# Minibinder design against bacterial DNA-binding protein HU

Target sequence: MNKTELVNAMLEKMPEGTTKKTAEAALNAFVDTVTETLASKEEIALTGFGSFKVSERKARTGRNPQTGETMQIAASTVPGFKAGKKLKDAVNGK

Starting binder sequence: SIEEMFKLFQKSAKEFMANPSKEIKRQTVDLYDYLFSAGASKEIREEAFIQKTFVSIVADANGYGSFPGDDQ

All structures and binding effects described here were predicted by computation, not measured.

## Binder helix 2 and the C-terminal tail

Round 1 made three binder edits: Phe36→Tyr, Phe67→Asp and Asp71→Leu. Phe36, in helix 2, had rested on target Val78 and Pro79. In the tail, Phe67 had no lasting contact and Asp71 only grazed target Arg57. The set was predicted to help binding, and the variant became the current lead. Tyr36 kept both contacts, Asp67 formed a salt bridge with Arg57, and Leu71 found no steady partner. The new charge pair may have helped, though no edit was tested alone.

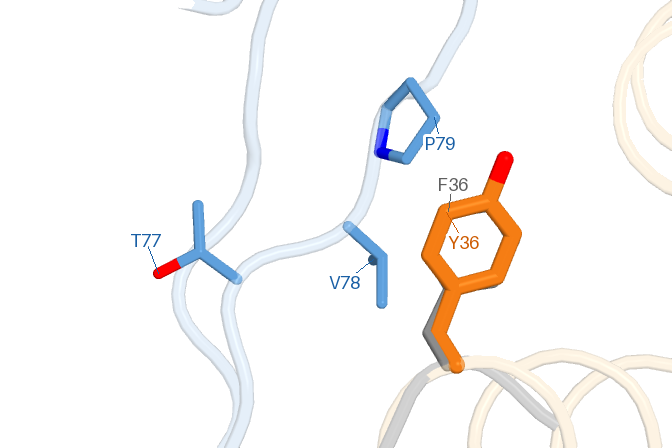
Phe36→Tyr beside target Thr77, Val78 and Pro79, with the old side chain gray, the new one orange and target residues blue. Throughout, dashed lines are the polar contacts of just the one model drawn; the text follows the consensus of the predictions, so the two can differ.

Round 2 combined Asp33→Glu and Ile57→Val. Binder Asp33 had made salt bridges with target Arg57 and Arg60, while binder Ile57, in helix 3, lay against target Phe81 and Leu87. The pair was a large predicted loss for binding. Glu33 kept both bridges and Val57 both contacts, but Glu33 shifted its packing from Arg60 to target Val78, which binder Tyr32 no longer touched. The longer acid may have nudged helix 2 out of position.

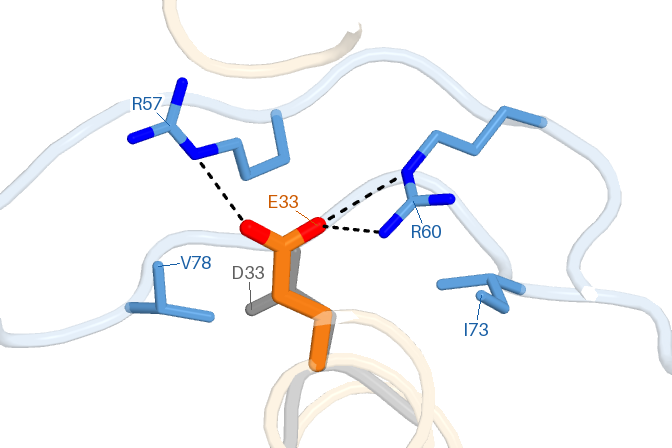
Asp33→Glu with target Arg57, Arg60, Ile73 and Val78.

Round 3 joined Asp33→Glu to Leu31→Lys and Asp60→Ser. Binder Leu31 had nestled against target Pro65 and Met71. Binder Asp60 had touched target Ala83 and Lys88, hydrogen bonding to the Ala83 backbone. With these edits, predicted affinity fell sharply. Lys31 only brushed the target, Ser60 lost Ala83, and Glu33 shifted as before. A charge probably suited the nonpolar Pro65 and Met71 poorly, and serine may have been too short for the hydrogen bond.

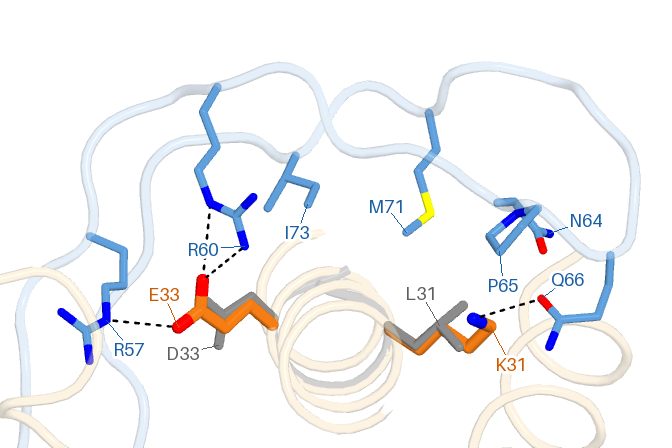
Asp33→Glu and Leu31→Lys near target Arg57, Arg60, Pro65 and Met71.

Round 4 tried Asp33→Glu with Leu8→Tyr and Ser37→Pro. Binder Leu8, in helix 1, had touched target Pro65 and Gln66, and binder Ser37 had sat against target Ala74. The computed verdict for binding was severe impairment. No reliable pose emerged, so the new contacts were unknown. Proline lacks a backbone NH and could have distorted helix 2, adding to any strain from Glu33.

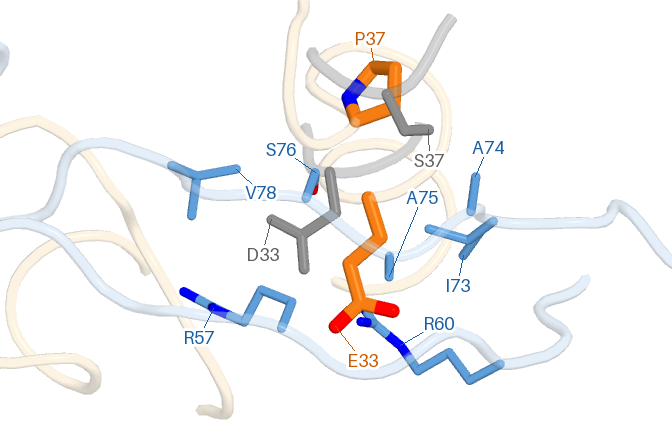
Asp33→Glu and Ser37→Pro, laid onto the earlier design's pose, near target Arg57, Arg60 and Ala74.

## Binder helix 3 and the target's C-terminal helix

Round 5 introduced Ile57→Met, Ala61→Gln and Leu71→Trp. Binder Ile57 had lain on target Phe81 and Leu87, and Leu71 had been free. Binder Ala61 had touched target Lys88 and Val91, with a backbone hydrogen bond to Asn92. These edits presumably made the binder far inferior to the current lead. Met57 additionally reached target Phe49, Gln61 still bonded to Asn92 but left Lys88, and Trp71 stayed free. Binder Thr53 also lost target Phe52, suggesting that the longer side chains disturbed the seating of helix 3.

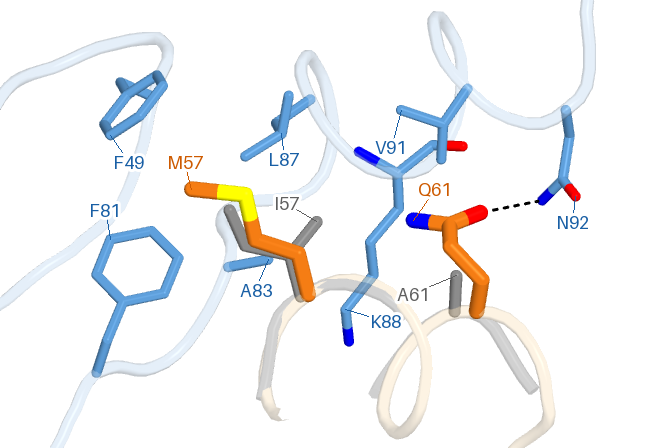
Ile57→Met and Ala61→Gln among target Phe49, Phe81, Leu87, Lys88, Val91 and Asn92.

Round 6 revisited those helix 3 positions, which faced target Phe81, Leu87, Lys88 and Val91, with Ile57→Glu and Ala61→Glu. The pair was predicted to hurt binding badly, and the complex could not be modelled with confidence. Burying a carboxylate against Phe81 and Leu87 would cost it its water, a penalty that nearby Lys88 probably could not repay.

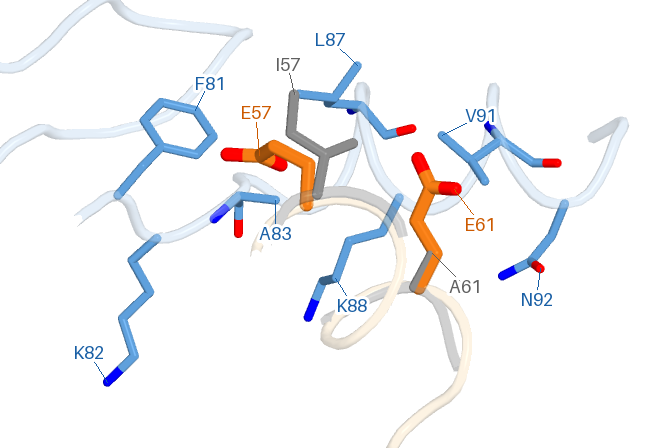
Ile57→Glu and Ala61→Glu, overlaid on the earlier design's pose, with target Phe81, Leu87, Lys88 and Val91.

Round 7 comprised Gln27→Arg, Ile57→Val and Asp67→Ser. Binder Gln27 had touched target Pro65, Ile57 the Phe81 and Leu87 patch, and Asp67 had paired with target Arg57. The set was a predicted gain for binding, and all three edits entered the current lead. Arg27 and Val57 kept their predecessors' contacts, although binder Thr53 lost target Phe52. Ser67 gave up the salt bridge, while binder Gln72 gained a backbone hydrogen bond to Arg57. The source of the gain was unclear, but valine's tolerance here cast suspicion on Glu33 in round 2.

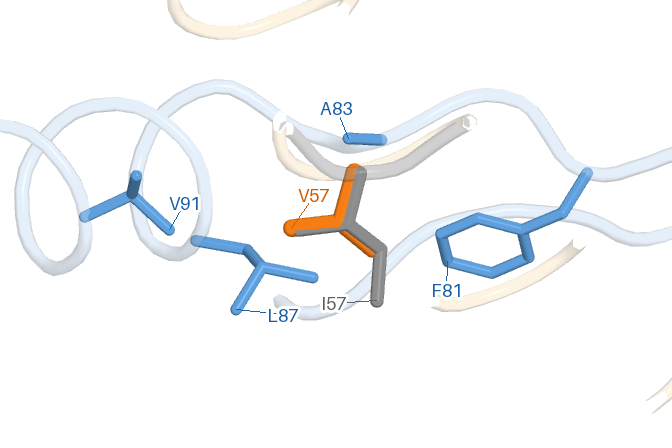
Ile57→Val facing target Phe81, Ala83, Leu87 and Val91.

Round 8 tested Gln51→Met, Phe54→Leu and Val57→Tyr. Binder Gln51 had touched target Asn2, Phe54 had covered target Met1 and Leu6, and Val57 had met target Phe81 and Leu87. Expected affinity dropped steeply. Met51 had no steady partner, Leu54 lost Leu6, and Tyr57 traded Phe81 for target Val91. Leucine may have underfilled one hydrophobic site while tyrosine overfilled the other.

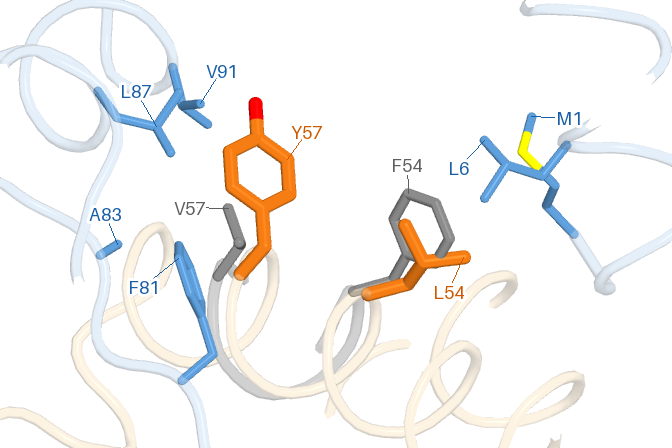
Val57→Tyr and Phe54→Leu with target Met1, Leu6, Phe81, Leu87 and Val91.

## The target's N terminus and its arginines

Round 9 made Arg27→Glu, Ile50→Leu and Gln51→Tyr. These binder residues had touched, respectively, target Pro65, target Lys3 and Val31, and target Asn2. The predicted result was strongly impaired binding. Glu27 stayed on Pro65, Leu50 moved from Lys3 to target Leu27, and Tyr51 scarcely met the target. Binder Glu47 lost its hydrogen bond to the Lys3 backbone and Phe54 lost target Met1, so the hold on the N terminus appeared to loosen.

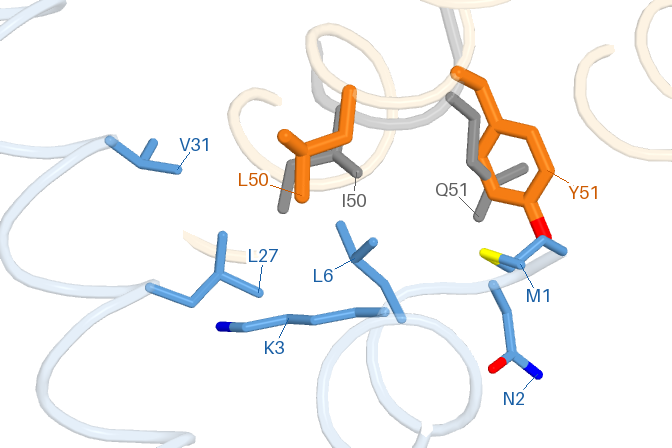
Ile50→Leu and Gln51→Tyr near target Met1, Asn2, Lys3, Leu27 and Val31.

Round 10 paired Asp33→Phe with Tyr34→Met. Binder Asp33 had bridged target Arg57 and Arg60, and in the current lead Tyr34 leaned on target Met71. As a binder, the variant was modelled as far inferior, and it had no dependable pose. Phenylalanine cannot form salt bridges, so it would probably have left both arginines without this acidic partner.

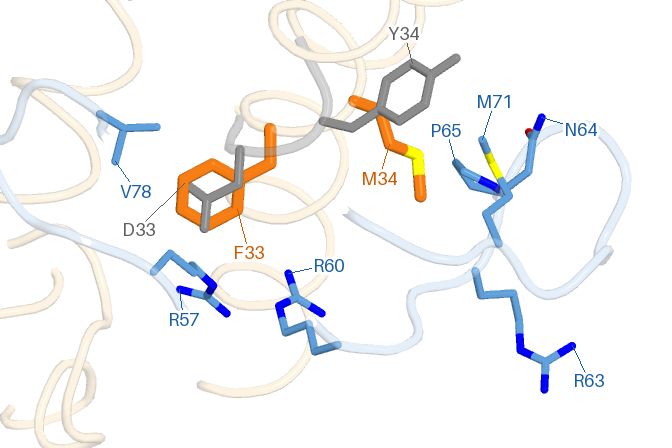
Asp33→Phe and Tyr34→Met with target Arg57, Arg60 and Met71.

Round 11 brought Tyr32→His, Asp33→Tyr and Glu47→Gln. Beside the arginine-bound Asp33, binder Tyr32 had lain over target Val78 and Pro79 and hydrogen bonded to the Pro79 backbone. Binder Glu47 had bonded to the backbone of target Lys3. The edits were expected to hurt binding greatly, and no trustworthy pose resulted. Removing two acids facing basic residues, and shortening the reach of position 32, plausibly weakened several anchors at once.

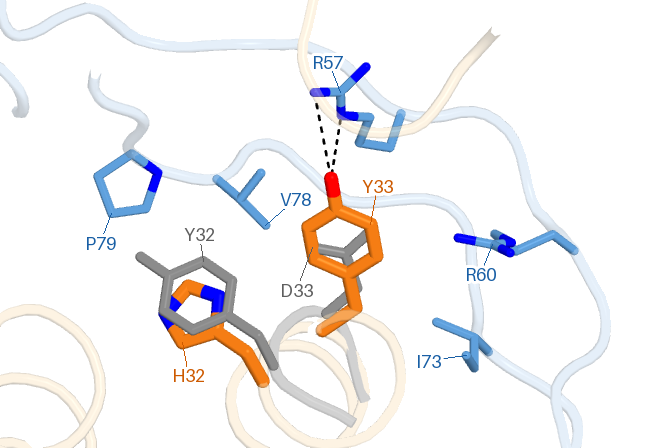
Asp33→Tyr and Tyr32→His beside target Arg57, Arg60, Val78 and Pro79.

## Hydrophobic patches and their edges

Round 12 combined Val57→Ile and Pro68→Lys. Binder Val57 had rested on target Phe81 and Leu87, whereas Pro68, in the tail, had no regular partner. The pair was a computed gain for binding and was carried into the current lead. Ile57 kept both contacts, Lys68 remained free, and binder Thr53 regained target Phe52 as Tyr34 left target Met71. Isoleucine's extra carbon may have filled the patch better, although an indirect effect of Lys68 could not be excluded.

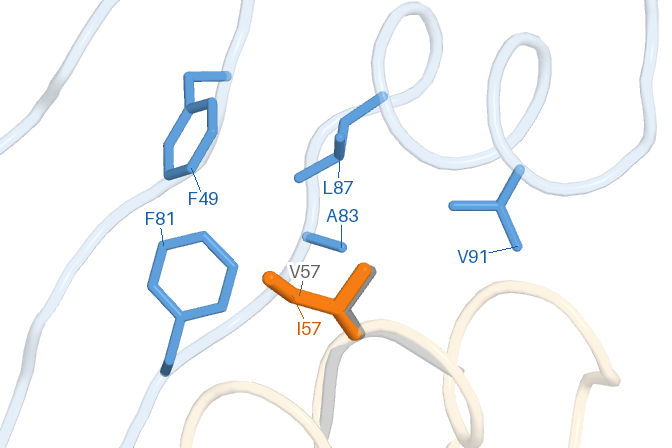
Val57→Ile among target Phe49, Phe81, Leu87 and Val91.

Round 13 tried Tyr36→Trp and Lys42→Asp. Binder Tyr36 had covered target Val78 and Pro79, and Lys42 had formed a salt bridge with target Asp32. Predicted affinity fell, though less steeply than in the earlier losses. Trp36 held the same contacts, but Asp42 had no partner. Binder Glu46 moved away from Asp32 to pair with target Lys3, and Ile50 lost target Val31. The charge reversal seemed the likelier cause, since Asp32 would repel another acid.

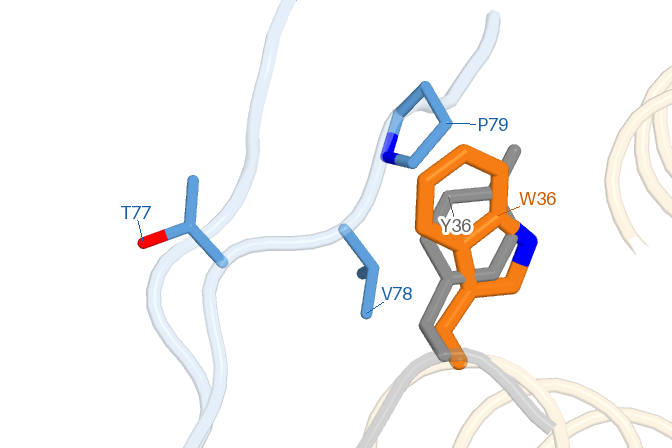
Tyr36→Trp over target Thr77, Val78 and Pro79.

Round 14 introduced Ser37→Leu and Ser56→Leu. In the current lead, binder Ser37 hydrogen bonded to the backbone of target Ala74, and Ser56 sat against target Phe81. The prediction was severe impairment of binding, with no credible pose. Both serines may have occupied gaps too narrow for leucine, whose side chain also could not supply the hydrogen bond.

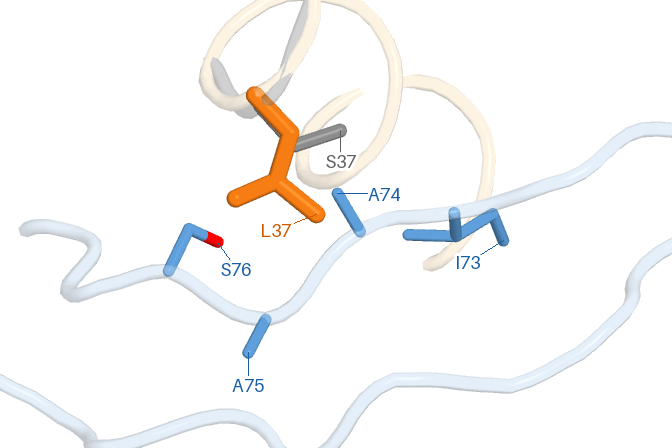
Ser37→Leu, placed on the earlier design's pose, near target Ile73, Ala74 and Ser76.

Round 15 made Glu46→Ala and Ile50→Arg. Binder Glu46 had touched target Val31 while lying near the like-charged Asp32, and Ile50 had touched target Lys3 and Val31. The edits presumably left the binder much inferior to the current lead. Ala46 lost contact, Arg50 only skimmed target Met1, and binder Glu47 let go of Lys3. Any relief of repulsion was apparently outweighed by uncovering Val31 and introducing a positive charge near Lys3.

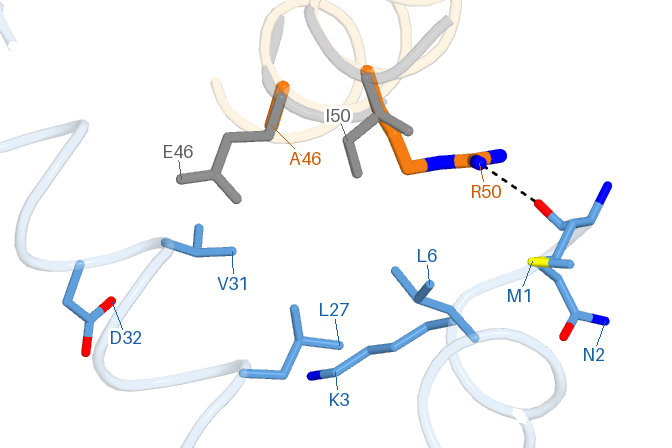
Ile50→Arg and Glu46→Ala with target Met1, Lys3, Val31 and Asp32.

## Contacts along the target's strands

Round 16 tested Asp30→Phe, Tyr32→Met and Tyr36→Arg. Binder Asp30 had paired with target Arg60 and touched Ile73, while both tyrosines had covered target Val78 and Pro79. The set was predicted to hurt binding heavily, and the binder's placement was uncertain. Losing a salt bridge together with both aromatic rings probably deprived helix 2 of much of its grip.

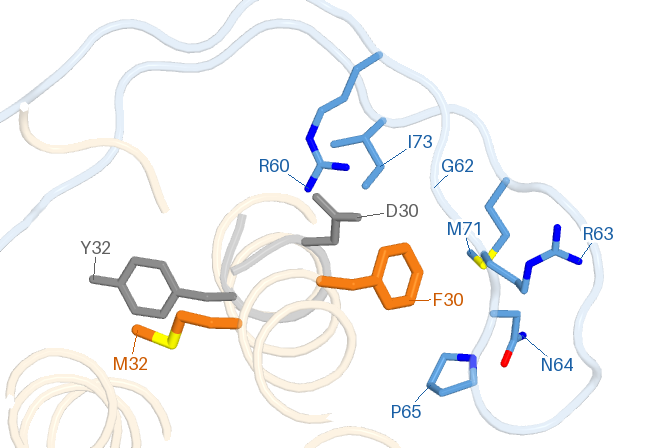
Asp30→Phe and Tyr32→Met near target Arg60, Pro65, Met71 and Ile73.

Round 17 comprised Leu31→Phe, Ala61→Val and Leu71→Phe. Binder Leu31 had touched target Pro65 and Met71, and Ala61 target Lys88, Val91 and Asn92. Leu71 had by then settled on target Arg57. The trio was a major predicted loss for binding. Phe31 kept its contacts, Val61 lost the backbone bond to Asn92, and Phe71 moved to target Lys53, Gly80 and Phe81. Binder Leu8, Tyr32 and Ser37 each lost an interaction, suggesting that the added bulk displaced the binder.

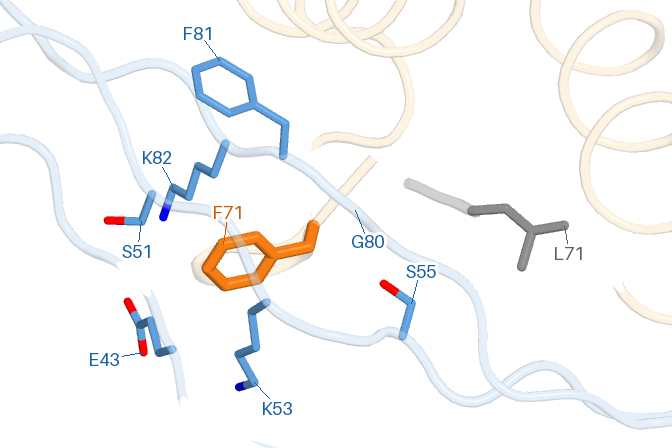
Leu71→Phe, with the old binder laid onto the new pose, beside target Lys53, Gly80 and Phe81.

Round 18 combined Glu47→Trp, Thr53→Val and Gln72→Ile. Binder Glu47 had bonded to the backbone of target Lys3, Thr53 had touched target Phe52 and Phe81, and Gln72 had made a backbone hydrogen bond to target Arg57. Modelled affinity fell sharply. Trp47 lay on Lys3 and target Leu27 without the bond, Val53 lost Phe52, and Ile72 hardly reached Arg57. Binder Ile50, Gln51 and Phe54 also lost contacts at the target's N terminus, perhaps because tryptophan crowded it.

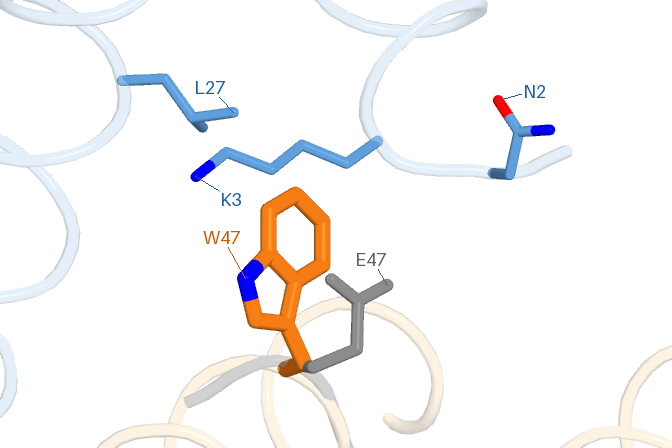
Glu47→Trp with target Asn2, Lys3 and Leu27.

## The interface as a whole

The best design came from round 12. It differed from the start by Gln27→Arg, Phe36→Tyr, Phe67→Ser, Pro68→Lys and Asp71→Leu, and was predicted to bind far better, with a confidently modelled interface.

Final binder sequence: SIEEMFKLFQKSAKEFMANPSKEIKRRTVDLYDYLYSAGASKEIREEAFIQKTFVSIVADANGYGSSKGDLQ

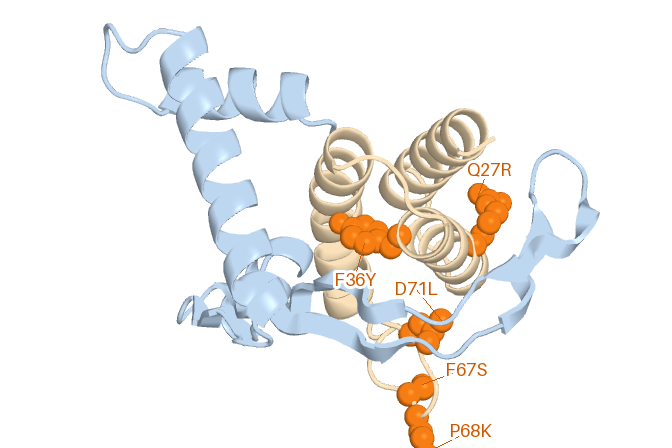
The whole final complex, with the target pale blue, the binder pale orange and side chains that differ from the start as orange spheres.

Because edits always came in groups, preferences at single positions remained inferences. On binder helix 2, the predictions favored aspartates at 30 and 33 facing target Arg60 and Arg57. Every variant that replaced Asp33 fared far worse, even with glutamate. They also favored leucine at 31 against target Pro65 and Met71, aromatic rings at 32 and 36 over target Val78 and Pro79, and a small serine at 37.

On binder helix 3, they favored a hydrophobic face of Phe49, Ile50, Phe54 and Ile57, with Thr53 between, covering target Leu6, Val31, Phe52, Phe81 and Leu87. Position 57 was best served by a branched aliphatic side chain, and 56 and 61 by small ones. Around that face, they favored Lys42 opposite target Asp32, and Glu47 and Asp60 bonding to the target backbone at Lys3 and Ala83.

The tail tolerated more change. Elsewhere, the predictions argued against charges on the hydrophobic patches, extra bulk at the tight positions, and trading salt bridges or hydrogen bonds for nonpolar contact.